# Variants of a minibinder against SycN

The target is the type III secretion chaperone SycN from Providencia.

Target sequence: MELQTKRWLERFLQLVELPSDGISAKMEFLHPCYRFYIEYINNNIILTVGKKVELVYQENILEKLLTQCIPARTKGTLLRPWVGGGYQMLSCKLNTTSSISHWVYCFKTMQRLLDEAIGLK

Starting binder sequence: DLEELARQVSEALRRKYSPPPYSDIEVERRPDGSFLYRHVGGDPPSVSSPRAKRAVRRYLESQLAAEQ

Modelled complex:
């Protein structure tokens, strides 16, 4: 992993209040409401945010997210909904040609979309 | 036709973003008319309602257009 990429990740993690003192190619962060993953694979940074979903609601929630994951909602960043391990996931690629504030925007947007689709309703 | 659209999207994403699984979308038609939908590496939820099928189609079309 390039030194500059590691510095961007450290800053990003600090801004979103996740542990930043152990940058690796596969990072998992546990939270009461979400699961967060950051993966560095073939020079790509993949950010994933997940929220638990009951099996009976998976199709309905996936449908909602597929409808809402359009480029305009993330200022051009493509969001990819998928399901894994009982969690509804959203993933996107983070580009070092963008800005750290855009990375934070994507992170917050994925959390918001998951909350809206899965709901506290 | 969702299967072919998924293959087209996956091919376009592989050319631009490599690596999998982020680039690989699989759709499999079931005998009962439903579909399995997944990004490779995830679980394949069933897509059976007409509304969910339309959402998958629109999503795949939007991903393909964004890669053009």
């Amino acid at each position: 992993m390039e030194l500059q990429t590691k510095r961007w990740l450290e800053r990003f993690l600090q801004l979103v209040e996740l542990p930043s003192d152990g940058i690796s190619a596969k990072m998992e962060f546990l939270h009461p409401c979400y699961r967060f993953y950051i993966e560095y694979i073939n020079n790509n940074i993949i950010l994933t945010v997940g929220k638990k979903v009951e099996l009976v609601y998976q199709e309905n929630i996936l449908e909602k997210l597929l409808t809402q994951c359009i480029p305009a909602r993330t200022k051009g960043t493509l969001l990819r909904p998928w399901v894994g391990g009982g969690y509804q996931m959203l993933s996107c690629k983070l580009n070092t040609t963008s800005s750290i504030s855009h990375w934070v925007y994507c992170f917050k947007t994925m959390q918001r979309l998951l909350d809206e689709a899965i709901g506290l309703k | 036709d969702l299967e072919e659209l998924a293959r087209q999207v996956s091919e376009a994403l592989r050319r631009k973003y490599s690596p999998p699984p982020y680039s690989d979308i699989e759709v499999e038609r079931r005998p009962d008319g439903s579909f399995l939908y997944r990004h490779v590496g995830g679980d394949p939820p069933s897509v059976s309602s007409p509304r969910a099928k339309r959402a998958v189609r629109r999503y795949l079309e939007s991903q393909l257009a964004a890669e053009q």

All structures and outcomes here are computed predictions, with no laboratory measurement behind them.

## 1. Tyr17 to Gln and Asp43 to Ile

Following these two loop replacements, the target is predicted to be bound less well than by the parent sequence, here the starting binder. Tyr17 lies against target Leu78 and Lys93, and its backbone hydrogen-bonds to target Asn44. Asp43 hydrogen-bonds to the target backbone at Val83 and Gly85. The variant cannot be placed reliably, so its contacts are unknown and neither replacement can be blamed alone. Both are dropped.

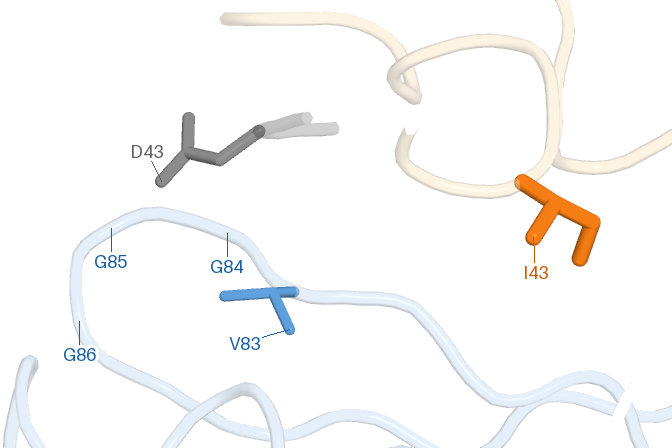
Asp43 to Ile is overlaid on the parent's pose, with the old side chain gray, the new one orange and target Val83, Gly84, Gly85 and Gly86 blue. In every panel, a dashed line is a polar contact in that particular model; a bond that most other predictions lack is treated as absent in the text.

## 2. Pro45 to Val

Pro45 to Val, applied to the binder's third strand, yields a much tighter predicted binder. Valine keeps proline's contacts with target Leu62 and Val83 and also reaches target Gln58, although binder Ser48 loses a hydrogen bond to target Glu59. A branched, nonpolar residue probably suits both the strand and this hydrophobic patch better than proline. This variant becomes the parent sequence.

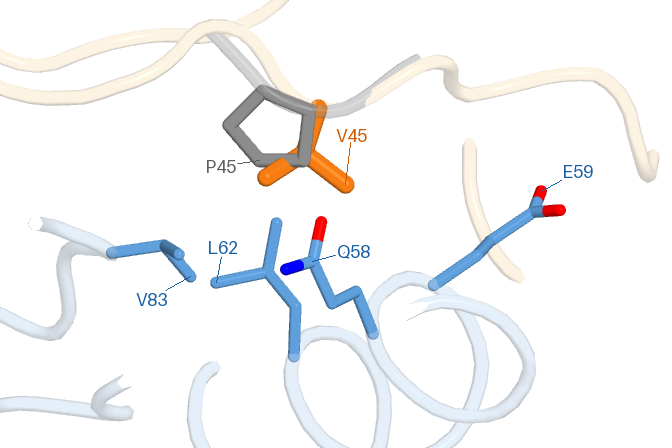
Pro45 to Val is shown with target Gln58, Glu59, Leu62 and Val83.

## 3. Ser46 to Gln

With Ser46 to Gln in place in the third strand, predicted binding stays about level. Both side chains only graze target Glu59, so the longer one appears to add nothing. Ser46 is retained.

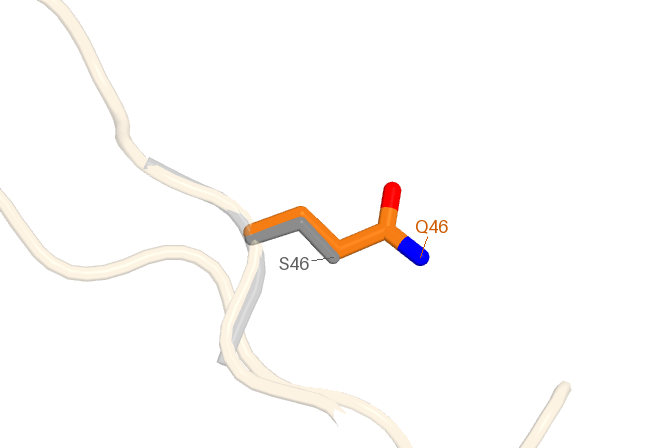
Ser46 to Gln is shown with no target residue near enough to draw.

## 4. His39 to Ser

Following His39 to Ser in the second strand, the target is expected to be bound better than by the parent sequence. Histidine touches target Arg80 and Trp82. Serine keeps the Arg80 contact, while neighbouring binder Val40 now meets Trp82. The smaller side chain may let the adjoining loop settle against the target. Ser39 is carried forward.

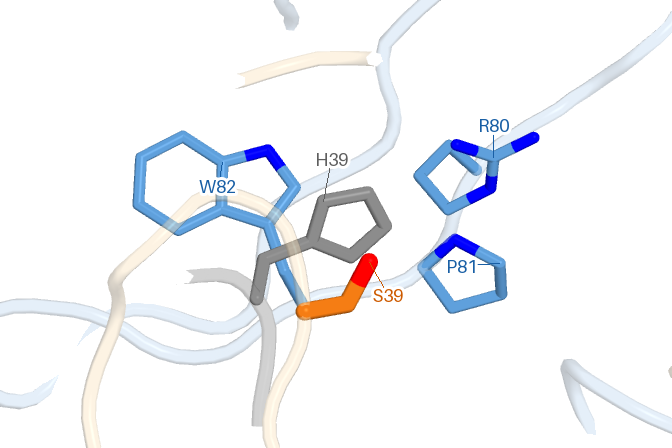
His39 to Ser is shown beside target Arg80, Pro81 and Trp82.

## 5. Val40 to Ala

Val40 to Ala yields a binder predicted to be roughly equivalent to the parent sequence. The loop valine rests against target Arg80 and Trp82, whereas alanine reaches only Trp82. Binder Tyr22 also gains contact with that tryptophan, which may offset the loss. Val40 stays.

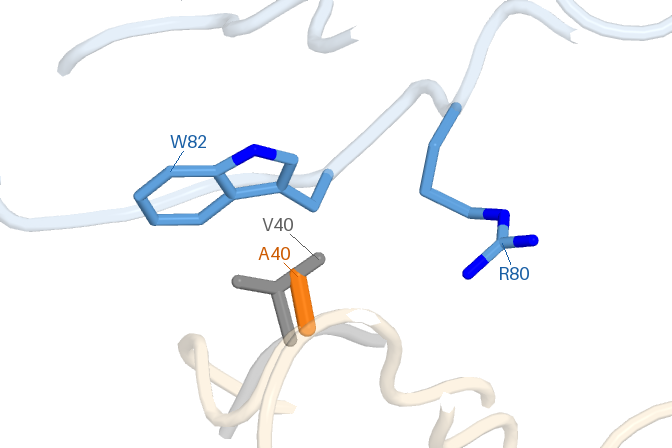
Val40 to Ala is shown with target Arg80 and Trp82.

## 6. Tyr22 to Phe

With Tyr22 to Phe in place, modelled binding is essentially unchanged. This loop tyrosine hydrogen-bonds to target Glu39 and lies against target Ile41, Ile46 and Ser91. Phenylalanine loses Glu39 and Ile41, keeps the others and adds packing against target Arg80 and Cys92. The backbone hydrogen bond to Arg80 persists. The hydroxyl seems dispensable, but the replacement is not adopted.

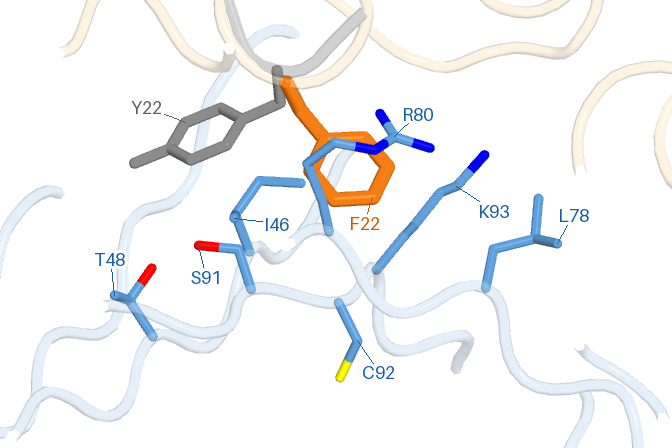
Tyr22 to Phe is shown among target Ile46, Arg80, Ser91, Cys92 and their neighbours.

## 7. Val56 to Leu and Gln63 to Thr

Following these replacements in the second helix, the target is predicted to be bound better than by the parent sequence. Leu56, like valine, touches target Leu66, and may fill the space beside it more fully. Position 63 trades a hydrogen bond to target Arg80 for contact with target Leu78. Binder Tyr17, Asp24 and Tyr37 gain hydrogen bonds to target Asn44, Arg80 and Pro81, respectively. The two effects cannot be separated, and both replacements are carried forward.

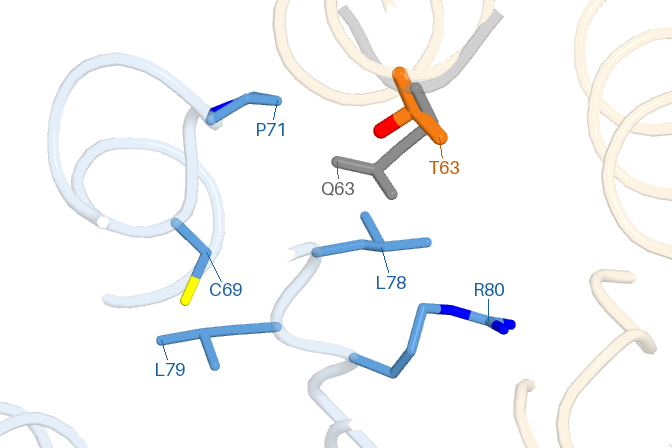
Gln63 to Thr is shown with target Cys69, Pro71, Leu78, Leu79 and Arg80.

## 8. Val40 to Met and Ala52 to Ser

Together, these replacements yield a binder computed to be on a par with the parent sequence. Met40 touches target Arg80 and Trp82, as valine does. In the second helix, Ser52 keeps alanine's contacts with target Glu59 and Glu63 and adds a hydrogen bond to Glu59. That bond may merely replace one to water. Neither replacement is kept.

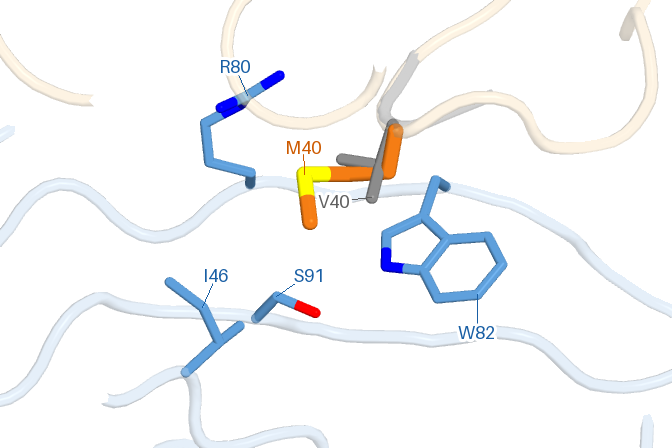
Val40 to Met is shown near target Ile46, Arg80, Trp82 and Ser91.

## 9. Tyr17 to Gly and Thr63 to Gln

With both replacements in place, predicted binding rises. Gly17 preserves the backbone hydrogen bond to target Asn44, which requires no side chain. The restored Gln63 only brushes target Leu78, where threonine made closer contact, and binder Ala66 now meets that leucine. Around target Arg80, binder Ser39 gains contact while binder Asp24 and Val40 lose theirs. These mixed shifts do not clearly explain the gain or assign it to either replacement. Both enter the parent sequence.

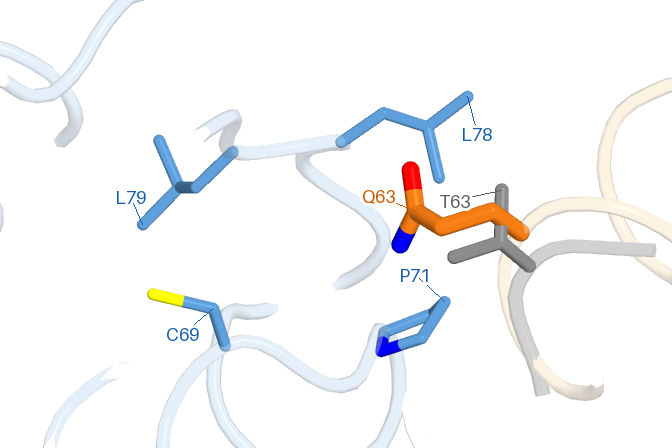
Thr63 to Gln is shown with target Cys69, Pro71, Leu78 and Leu79.

## 10. Tyr37 to Arg and Ala55 to Leu

Following these replacements, the target is expected to be bound far worse than by the parent sequence. In the second strand, Arg37 keeps tyrosine's hydrogen bond to the backbone of target Pro81 but loses its packing against that proline and target Leu62. Helical Leu55 presses against target Glu63 and Leu66, which alanine scarcely reaches, and binder Tyr22 loses target Glu39 and Ile41. A charge on a nonpolar patch, crowding at position 55, or both could be responsible. The pair is discarded.

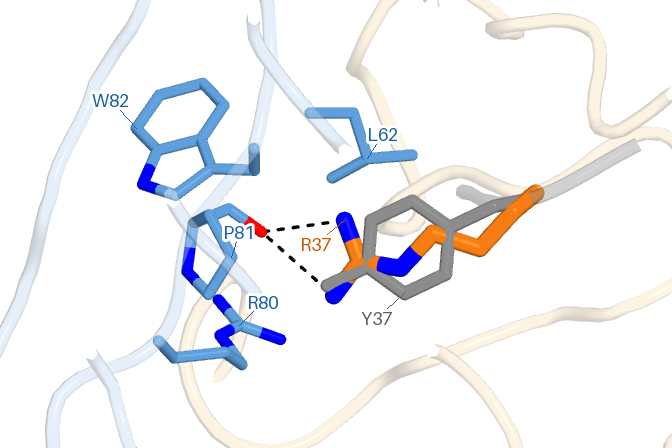
Tyr37 to Arg is shown beside target Leu62, Arg80, Pro81 and Trp82.

## 11. Pro19 to Leu

Pro19 to Leu yields a binder with about the same predicted affinity as the parent sequence. This loop position shifts from target Ile41 and Asn44 to target Asn42. Binder Gly17 and Tyr22 lose hydrogen bonds to target Asn44 and Glu39, while binder Asp43 gains one to target Gly85, perhaps in compensation. Pro19 stays.

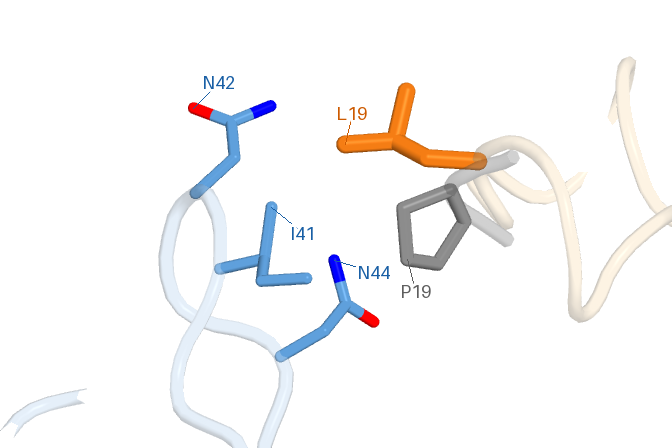
Pro19 to Leu is shown with target Ile41, Asn42 and Asn44.

## 12. Ser49 to Lys

With Ser49 to Lys in place, computed binding holds about steady. The loop keeps its backbone hydrogen bond to target Glu59, and lysine also lies along that glutamate and hydrogen-bonds to target Asn60. The cost of ordering a flexible side chain may cancel these additions. The parent sequence is unchanged.

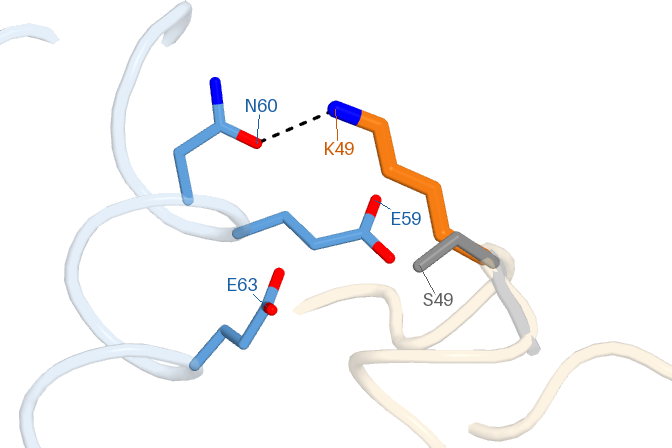
Ser49 to Lys is shown near target Glu59, Asn60 and Glu63.

## 13. Pro19 to Gln and Ala52 to Asn

Following these replacements, the target is predicted to be bound about as well as by the parent sequence. Gln19 touches target Asn42 instead of Ile41 and Asn44. Asn52 stays against target Glu63 and swaps packing against target Glu59 for a hydrogen bond to its backbone. Both positions appear tolerant, and neither replacement is adopted.

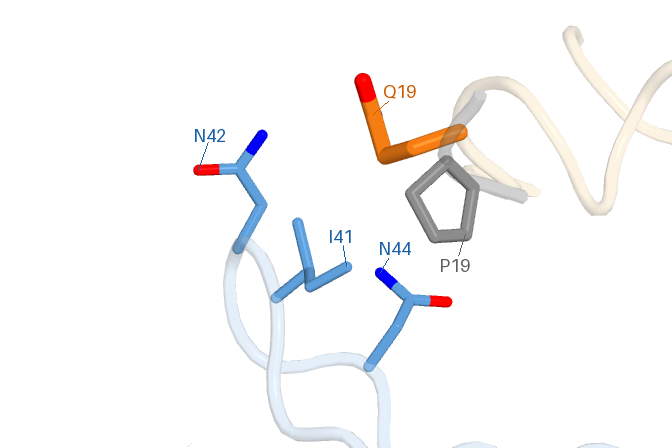
Pro19 to Gln is shown with target Ile41, Asn42 and Asn44.

## 14. Arg51 to Glu

Arg51 to Glu, applied to the second helix, yields a binder modelled as comparable to the parent sequence. Arginine forms a salt bridge with target Glu63, which the new glutamate hardly contacts. Tolerance of a charge reversal suggests that the bridge contributes little. Arg51 is retained.

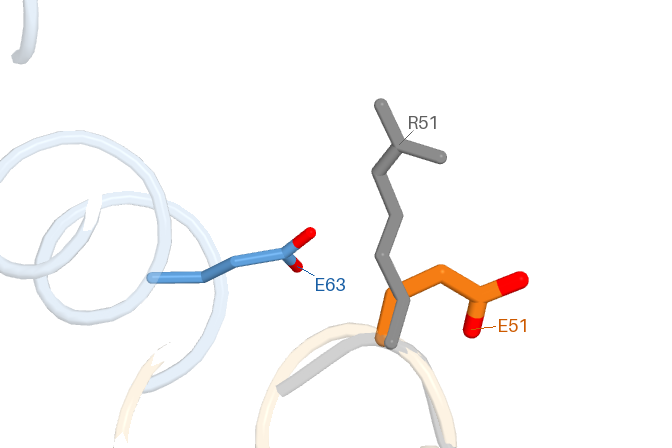
Arg51 to Glu is shown beside target Glu63.

## 15. Pro20 to Ala and Val40 to Ala

With both loop replacements in place, predicted binding stays roughly level. Position 20 only skims target Ile41 with either residue, and Ala40 maintains valine's contact with target Trp82, so little changes at the interface. Neither is carried forward.

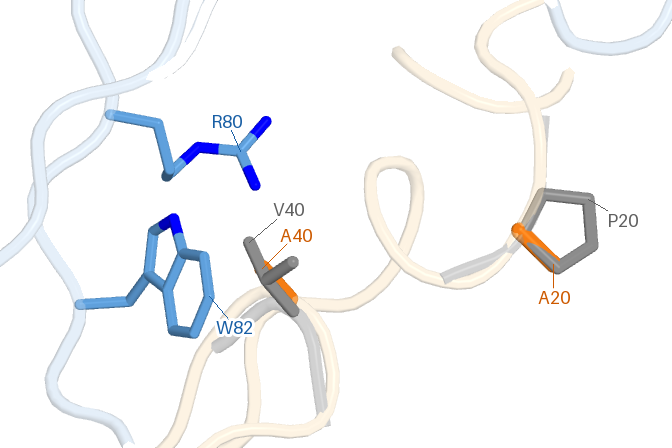
Val40 to Ala and Pro20 to Ala are shown with target Arg80 and Trp82.

## 16. Ser39 to Leu and Tyr59 to Phe

Following these replacements, the target is expected to be bound worse than by the parent sequence. Leu39 gives up serine's hydrogen bond to target Arg80 and touches target Trp82, as histidine did. In the second helix, Phe59 still meets target Leu66, Cys69 and Pro81 and adds Arg80, but loses the hydrogen bond to the backbone of target Leu79. Bulk at position 39 or either lost bond could account for the decline. Both replacements are dropped.

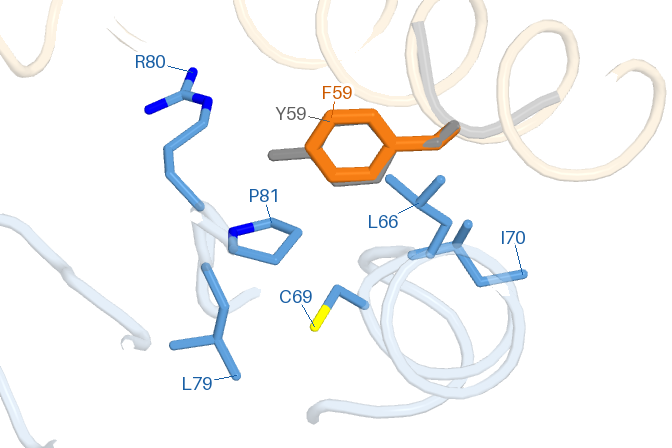
Tyr59 to Phe is shown among target Leu66, Cys69, Ile70, Leu79, Arg80 and Pro81.

## 17. Tyr22 to Asp

Tyr22 to Asp yields a looser predicted binder. Aspartate loses the ring's contacts with target Ile41, Ile46 and Ser91, and puts a negative charge near target Glu39 in place of a hydrogen bond. Since phenylalanine is tolerated, lost ring packing and charge repulsion are likelier causes than the missing hydroxyl. Tyr22 stays.

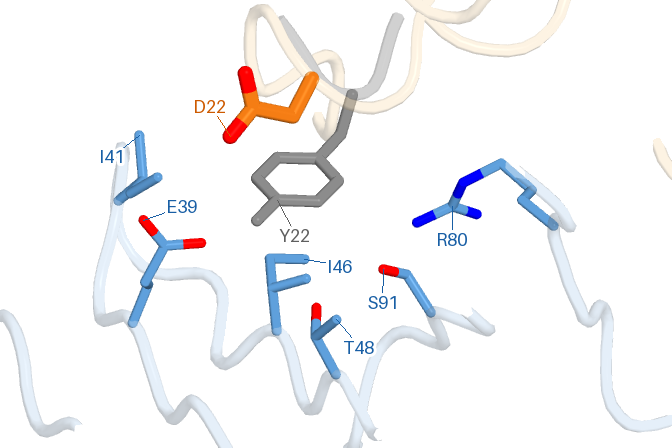
Tyr22 to Asp is shown with target Glu39, Ile41, Ile46, Thr48, Arg80 and Ser91.

## The best design and what the predictions favor

Variant 9 ranks highest, with a confidently modelled interface and far better predicted binding than the start. Its net replacements are Tyr17 to Gly, His39 to Ser, Pro45 to Val and Val56 to Leu.

Final binder sequence: DLEELARQVSEALRRKGSPPPYSDIEVERRPDGSFLYRSVGGDPVSVSSPRAKRALRRYLESQLAAEQ

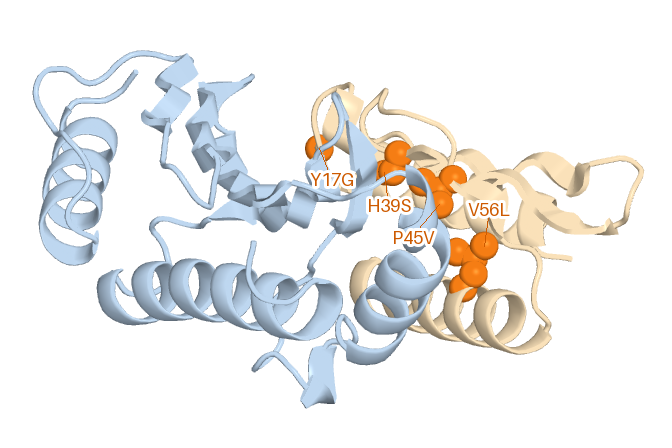
The final complex shows the target in pale blue and the binder in pale orange, with side chains that differ from the start as orange spheres.

The predictions favor a branched, nonpolar residue at binder position 45 against target Leu62 and Val83, a small polar residue at 39 beside target Arg80, and an aromatic ring at 22 against target Ile46 and Ser91. Paired replacements give less certain support for binder Tyr37 and Tyr59, which combine packing with hydrogen bonds to the target backbone, for Leu56 against target Leu66, and for Gly17. Binder Asp43, whose backbone pairs with that of target Val83, is best left in place on similarly limited evidence.

Binder positions 19, 20, 40, 46, 49, 51 and 52 tolerate the replacements tried, and extra polar contacts around target Glu59 bring no predicted gain. The predictions disfavor a negative charge at binder position 22, proline at 45, bulk at 39 and, more tentatively, arginine at 37 or a large side chain at 55.